# Editing a nanobody against dihydroneopterin aldolase

The target is dihydroneopterin aldolase from Candidatus Paracaedibacteraceae.

Target sequence: MVKTLVFPNARRVPKLNKTWTLLINDVVFQTYIGINPEEALARQTVRLNLRCQVSMPVPDDKNYHGQFVCYDQLIKSITSLAQSRHIHLVETLAEEIATLCLADKRMNHVWCRVEKLDVYSNATSVGVEIERERNE

Starting nanobody, numbered sequentially: DVQLVESGGGVVQPGGSLRLSCVASGYLNGATLMGWYRQAPGKEREKVAHILGSSLTDYADSAKGRFTISRDESKNTVYLQMNSLRPEDTAAYYCRAQDFLRLKEYWGQGTLVTVSS

The predicted pose of the binder on its target:
Amino acid sequence: MVKTLVFPNARRVPKLNKTWTLLINDVVFQTYIGINPEEALARQTVRLNLRCQVSMPVPDDKNYHGQFVCYDQLIKSITSLAQSRHIHLVETLAEEIATLCLADKRMNHVWCRVEKLDVYSNATSVGVEIERERNE
Amino acid sequence: DVQLVESGGGVVQPGGSLRLSCVASGYLNGATLMGWYRQAPGKEREKVAHILGSSLTDYADSAKGRFTISRDESKNTVYLQMNSLRPEDTAAYYCRAQDFLRLKEYWGQGTLVTVSS
């Protein structure tokens, strides 16, 4: 569905980038995660929260193809990454999710929280939260 | 479509070194998990190493401390530096690319590594 973004070359009226935050809240999925041997036997529930700073020209509602960050594709990509193999540490998963987000050059900053929901009966969750930004 | 071509395999004595290369003929983005797998005769294919982006690496236990995976995005190439080679490292080595943005997977045709005196 998503195509390479087409950037207009308008020498008379420069395209100004605007900044907004893409929000993905409370995506819940099952995956293999954890360092204990029994954790390789069953998937655990993981919750993801993202806030991504996007910088790009304001999309044209009439000509929008490739002119937006597709959150549907991003969620699918993250889920595929998380389920591609047994990842031992939530820290590792968070780093990989942030790297995946920042592969889109329009994203300048990612706040990423990854939580395991099944670890303790007396805690809603345990996990990590990171912030990463694009470096040259 | 993406094609992966491995090179750098060959025959080497125990304790020797080889550097494998995998060149992609097509665009691969930073959201692509690149990796090396190997298959010895009569055995199942197993992971050796993989890398996401430029620096997020993971190694099989058999490779830790001896092998290094790296990626040169400008050359669209992933490398496997193999040091202190042992006879049990003898296998066909395959490059794999898993593109999480396009949800596509690609394999190379393999390069043979033989460690023997």
């Amino acid at each position: 569905m998503v195509k390479t973004l087409v950037f207009p070359n308008a020498r008379r009226v420069p395209k100004l980038n605007k900044t907004w935050t893409l929000l993905i809240n409370d995506v819940v999925f099952q995956t293999y995660i954890g360092i204990n041997p029994e954790e390789a036997l069953a998937r655990q529930t993981v919750r993801l929260n993202l806030r991504c700073q996007v910088s790009m020209p304001v999309p044209d509602d009439k000509n929008y193809h490739g002119q937006f960050v597709c959150y549907d594709q991003l969620i699918k990509s993250i889920t595929s990454l998380a389920q591609s193999r047994h990842i031992h540490l939530v820290e590792t998963l968070a780093e990989e999710i942030a790297t995946l987000c920042l592969a889109d050059k329009r994203m300048n900053h990612v706040w990423c929280r990854v939580e395991k929901l099944d670890v303790y009966s007396n805690a809603t969750s345990v996990g990590v939260e990171i912030e990463r930004e694009r470096n040259e | 479509d993406v094609q992966l071509v491995e090179s750098g395999g060959g025959v080497v004595q125990p304790g020797g070194s080889l550097r494998l290369s995998c060149v992609a003929s097509g665009y691969l983005n930073g959201a692509t998990l690149m990796g090396w797998y190997r298959q010895a005769p009569g055995k199942e294919r197993e992971k050796v190493a993989h890398i996401l982006g430029s620096s997020l690496t993971d190694y099989a236990d058999s490779a830790k401390g001896r092998f290094t995976i790296s990626r040169d995005e400008s050359k669209n190439t992933v490398y496997l530096q193999m040091n202190s080679l042992r006879p049990e490292d003898t296998a066909a080595y395959y490059c794999r690319a898993q593109d999480f943005l396009r949800l596509k997977e690609y394999w190379g045709q393999g390069t043979l590594v033989t460690v023997s005196s």

Every structure and binding outcome here is a computed prediction, and none has been measured.

## Round 1: Gly30Thr and His50Arg

The binder's Gly30, in CDR1, grazes the target's Thr99 and Ala103, while His50, in CDR2, hydrogen-bonds to and rests against target Arg85. Predicted affinity falls below that of the starting design, our first incumbent. No reliable pose emerges. One arginine facing another could repel, but either edit may be responsible.

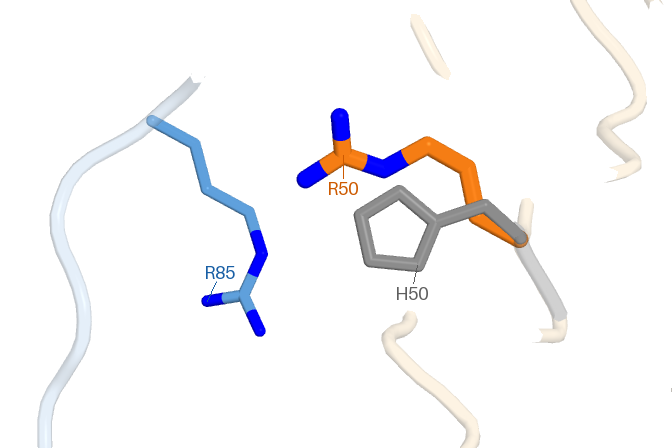
His50Arg beside target Arg85, with the old side chain in gray, the new one in orange and target residues in blue. Only one of the repeated predictions is pictured each time, with dashes for its possible hydrogen bonds; the description keeps to bonds found in a majority of the models.

## Round 2: Leu103His

Leu103, in the binder's CDR3, lightly touches target Gln73, Lys76, Ser77 and Ser80. The variant's affinity is estimated to be far lower than the incumbent's. Its placement is uncertain. Histidine may be too polar here, though such light contacts hardly explain so large a loss.

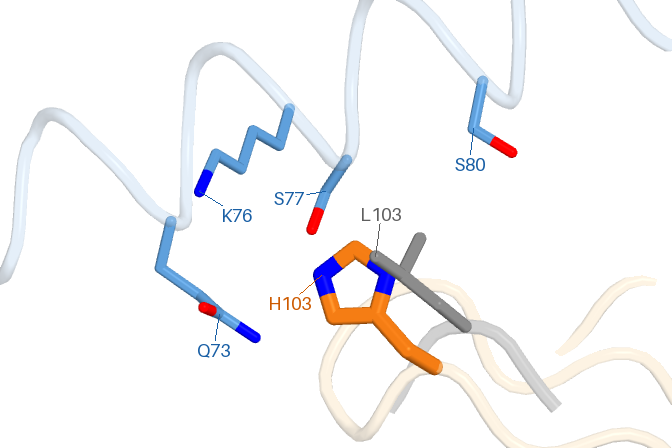
Leu103His with target Gln73, Lys76, Ser77 and Ser80.

## Round 3: Gly30Arg and Phe100Met

Binder Gly30 skims the target, whereas Phe100, in CDR3, lies against helical target residues Ser77, Ser80, Leu81, Ser84 and Leu100, its backbone hydrogen-bonded to Ser77. The pair is predicted to be strongly affinity-lowering. The complex cannot be modelled with confidence. Flexible methionine may replace a flat ring poorly, or arginine may crowd glycine's spot.

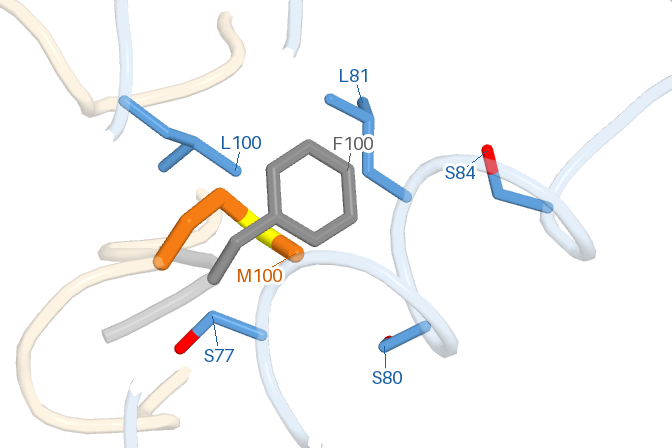
Phe100Met with target Ser77, Ser80, Leu81, Ser84 and Leu100.

## Round 4: Asp58Leu

The binder's Asp58, in CDR2, just reaches target Arg85. Modelled affinity drops far below the incumbent's. No dependable pose remains, but a negative charge near that arginine may help even with little direct contact, and leucine offers none.

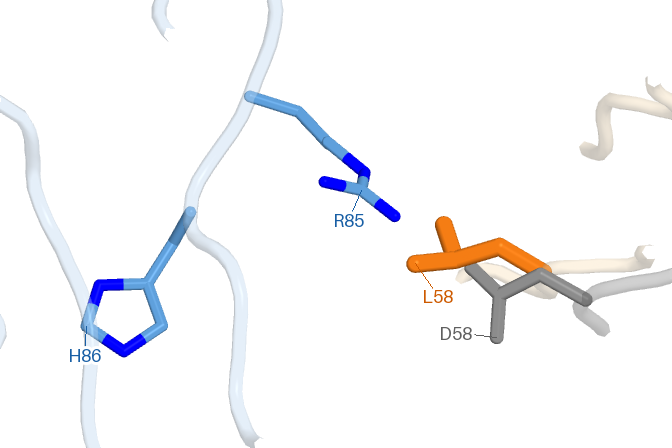
Asp58Leu near target Arg85 and His86.

## Round 5: Gln98Pro and Leu103Arg

In the binder's CDR3, Gln98 brushes target Ser84, and Leu103 sits at the edge of the patch around target Lys76. Affinity is estimated to be much lower than the incumbent's. The binding geometry is unresolved. Proline could distort the loop, and arginine brings positive charge toward a lysine.

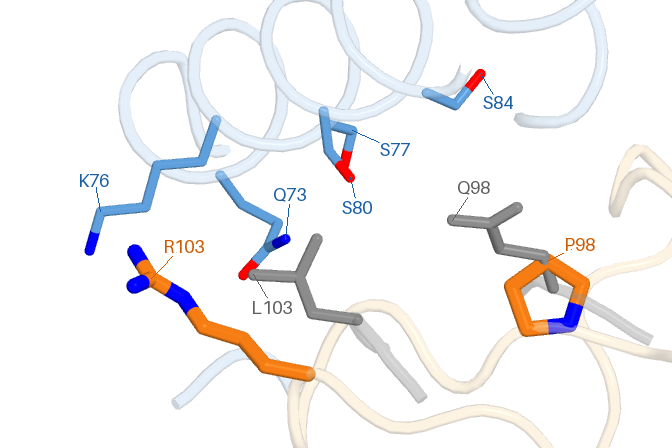
Gln98Pro and Leu103Arg, laid onto the earlier design's pose, with target Gln73, Lys76, Ser77, Ser80 and Ser84.

## Round 6: His50Glu and Phe100Gln

Binder His50 engages target Arg85, and Phe100 covers the surface around target Leu81 and Leu100. The prediction marks this variant as sharply affinity-lowering. It finds no convincing pose. Glutamate could in principle pair with Arg85, but any benefit may be swamped by putting a polar amide against two leucines.

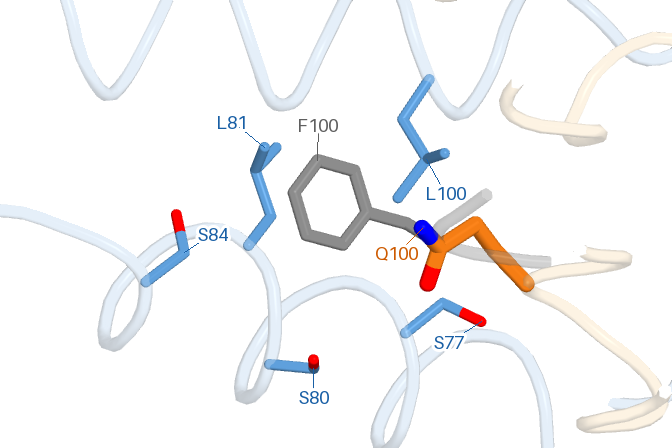
Phe100Gln with target Ser77, Ser80, Leu81, Ser84 and Leu100.

## Round 7: Leu56Ile and Glu105Thr

The binder's Leu56, in CDR2, leans on target Glu95, Glu96 and Thr99, while Glu105, in CDR3, has no lasting target contact. Predicted affinity is diminished relative to the incumbent. With no trustworthy pose, the contacts cannot say which edit matters.

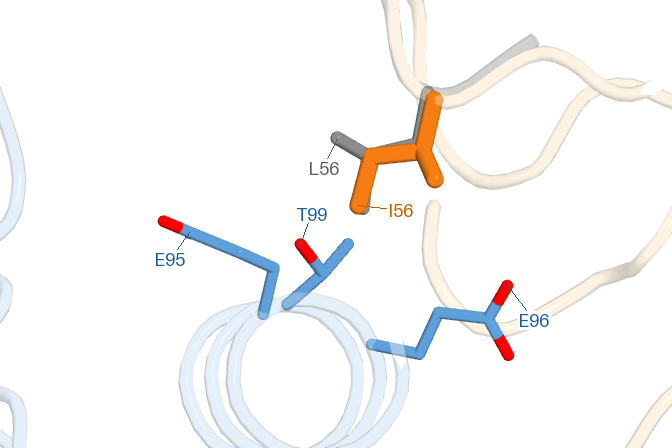
Leu56Ile with target Glu95, Glu96 and Thr99.

## Round 8: His50Glu and Phe100Ser

Again the binder residues involved are His50, against target Arg85, and Phe100, spanning target Ser77 to Ser84. The variant's estimated affinity is far below the incumbent's. Its pose is undetermined. Little serine probably leaves the target's leucines uncovered, although His50Glu, shared with round 6, could also explain both results.

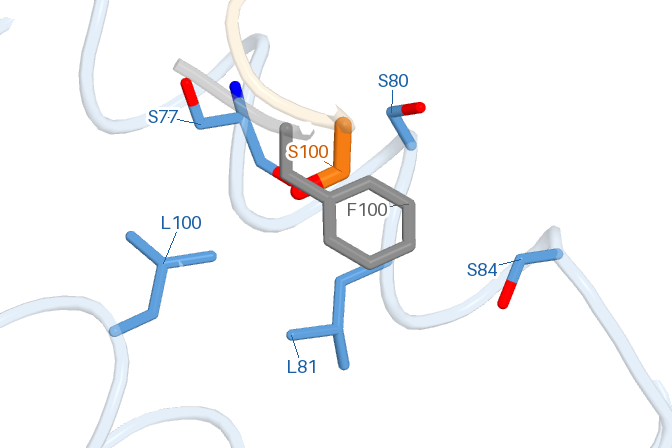
Phe100Ser, laid onto the earlier design's pose, with target Ser77, Ser80, Leu81, Ser84 and Leu100.

## Round 9: Leu52Phe

Leu52, in the binder's CDR2, sits against target Glu96 and Thr99. This edit is predicted to enhance affinity, and the variant becomes the incumbent.

Phe52 keeps both contacts and also reaches target Leu81. Elsewhere, binder Leu33 now meets target Arg85, and binder Leu101 meets target Ala103. The larger ring likely bridges two helical stretches, burying more nonpolar surface and settling the neighbouring loops.

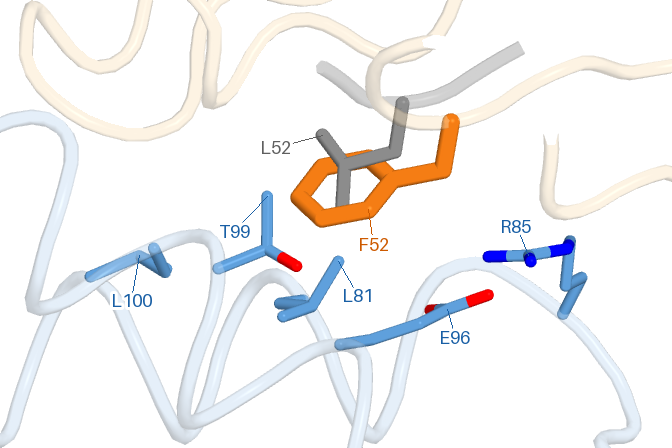
Leu52Phe with target Leu81, Arg85, Glu96, Thr99 and Leu100.

## Round 10: His50Met and Phe100Tyr

In the new incumbent, His50 rests on target Arg85, while Phe100 touches target Ser80, Leu81 and Ser84 and retains its backbone bond to Ser77. Computed affinity declines steeply. No clear docking arrangement appears. Tyrosine's hydroxyl may not fit, or methionine may lie against arginine less well than histidine's ring does.

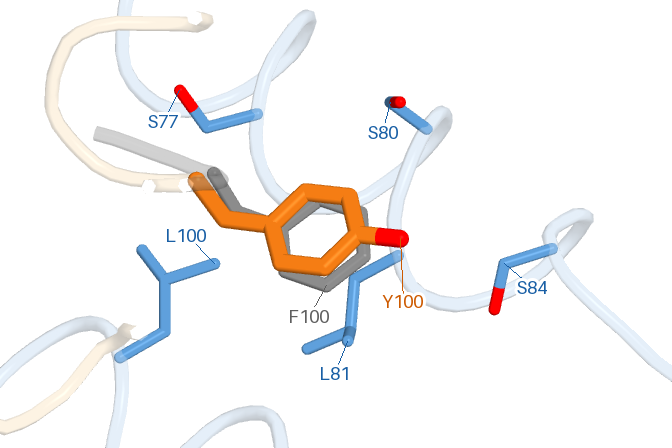
Phe100Tyr with target Ser77, Ser80, Leu81, Ser84 and Leu100.

## Round 11: Phe52Asp

Binder Phe52 contacts target Leu81, Glu96 and Thr99. The variant's affinity is estimated to be lower than the incumbent's.

Asp52 forms a salt bridge with target Arg85 but also sits close to the like-charged Glu96, and binder Leu56 loses its contact with that glutamate. One salt bridge apparently cannot pay for both the repulsion and the lost ring packing.

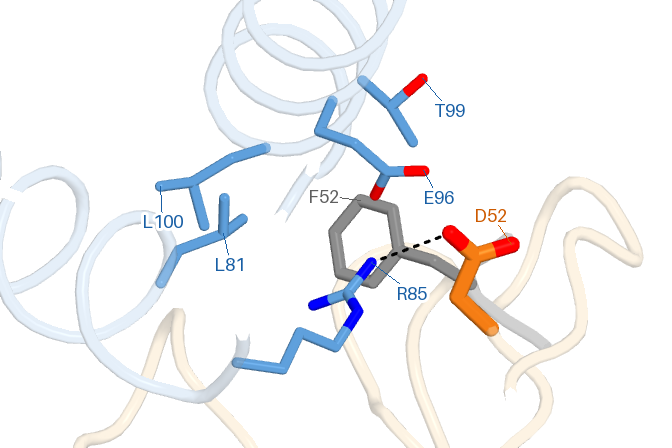
Phe52Asp with target Leu81, Arg85, Glu96, Thr99 and Leu100.

## Round 12: Met34Ile and Leu56Ile

The binder's Met34, in CDR1, makes no consistent target contact, and Leu56 lies against target Glu95 and Glu96. The pair is predicted to be affinity-enhancing, and both edits carry forward.

Ile34 also stays off the target, and Ile56 keeps only Glu96, so the contacts don't explain the gain. Position 34 usually points into a nanobody's core and might influence CDR1 from there. Leu56Ile also appeared in round 7, with a different partner and background, so its own effect is unknown.

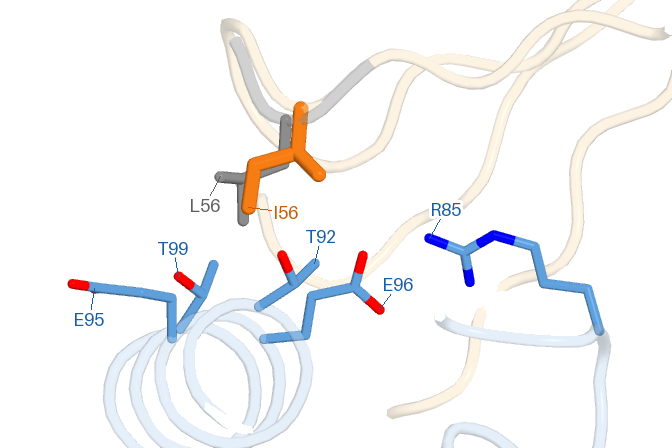
Leu56Ile with target Arg85, Thr92, Glu95, Glu96 and Thr99.

## Round 13: Leu33Trp and Ile56Val

Binder Leu33, in CDR1, presses on target Arg85, and Ile56 on target Glu96. Predicted affinity falls relative to the incumbent.

Trp33 still contacts Arg85, while Val56 only grazes target Arg85, Thr92 and Glu96. Binder Asp58 gains packing against Arg85, and binder Leu101 against target Leu100, yet the design loses ground. Tryptophan may add bulk without finding new partners, though the edits cannot be separated.

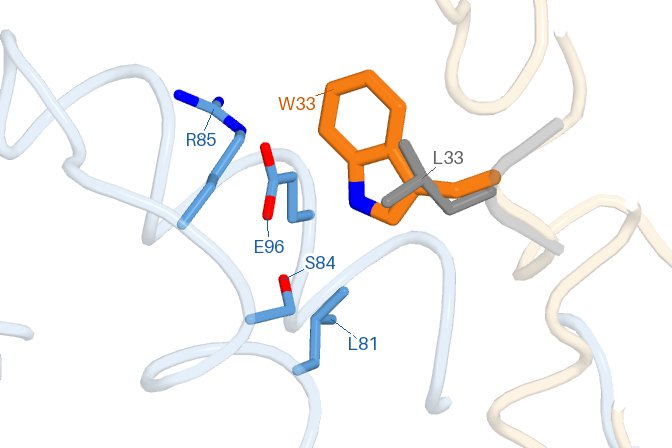
Leu33Trp with target Leu81, Ser84, Arg85 and Glu96.

## Round 14: Ser54Thr and Ile56Gly

In the binder's CDR2, Ser54 has no stable target contact, while Ile56 touches target Glu96. Affinity is estimated to be higher than the incumbent's, so this variant takes over.

Thr54 remains out of contact, and Gly56 merely skims target Arg85. The new packing is in CDR3, where binder Leu101 meets target Leu100 and binder Leu103 meets target Lys76. A reshaped CDR2 may let the nanobody seat differently, but neither edit can take sole credit.

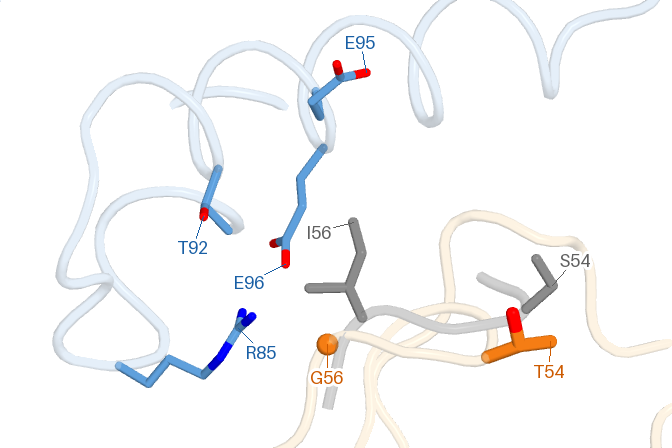
Ser54Thr and Ile56Gly with target Arg85, Thr92, Glu95 and Glu96.

## Round 15: Gly30Ser and Leu103Phe

Binder Gly30 brushes target Thr99, and Leu103 now lies against target Lys76 and Ser77. The variant is predicted to be affinity-lowering.

Ser30 lightly touches target Thr99 and Ala103. Phe103 adds target Gln73 to its contacts, but binder Leu101 comes away from target Leu100. The ring may nudge CDR3 out of position, although serine could also contribute.

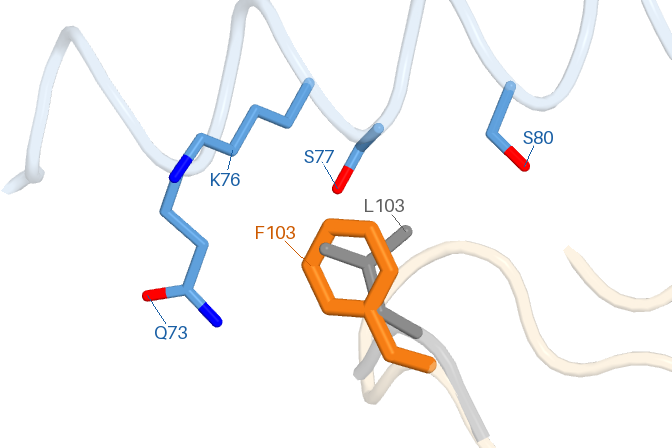
Leu103Phe with target Gln73, Lys76, Ser77 and Ser80.

## Round 16: Phe52Leu

This edit restores the original leucine where binder Phe52 spans target Leu81, Glu96 and Thr99. Modelled affinity ends up far below the incumbent's.

Leu52 keeps only Glu96. Binder Leu33 loses target Arg85, while binder Asp58 picks it up. This mirrors round 9 and supports the inference that the ring's reach to Leu81 helps organize the interface.

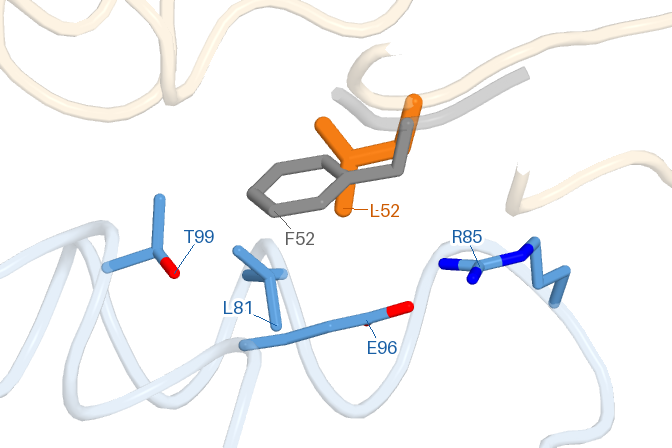
Phe52Leu with target Leu81, Arg85, Glu96 and Thr99.

## What this target wants

The best design comes from round 14 and carries Met34Ile, Leu52Phe, Ser54Thr and Leu56Gly. It is predicted to bind far better than the start, with moderate confidence in the modelled interface.

Final sequence: DVQLVESGGGVVQPGGSLRLSCVASGYLNGATLIGWYRQAPGKEREKVAHIFGTSGTDYADSAKGRFTISRDESKNTVYLQMNSLRPEDTAAYYCRAQDFLRLKEYWGQGTLVTVSS

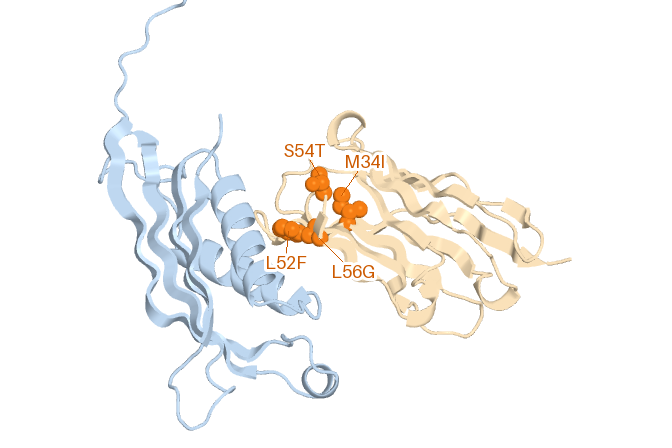
The final complex, with the target in pale blue, the binder in pale orange and side chains that differ from the start as orange spheres.

The predictions favor two phenylalanines converging on target Leu81. Binder Phe52, the best-supported choice, also covers target Glu96 and Thr99. Binder Phe100 covers target Ser80, Ser84 and Leu100 and bonds through its backbone to Ser77.

Around them, the models favor moderately sized nonpolar side chains. Binder Leu101 contacts target Leu100, Ala103 and Asp104, with a backbone bond to Gln73. Binder Leu103 rests on target Lys76 and Ser77, and binder Ala31 on target Leu100. Target Arg85 is flanked by binder Leu33 and His50, with Asp58 worth keeping nearby. Binder position 56 needs no side chain, at least alongside Thr54.

The predictions disfavor leucine or aspartate at binder position 52, leucine at 58 and histidine at 103. Every variant replacing binder Gly30, His50 or Phe100 also loses ground, though always with a second edit present, so keeping those three is a more tentative preference.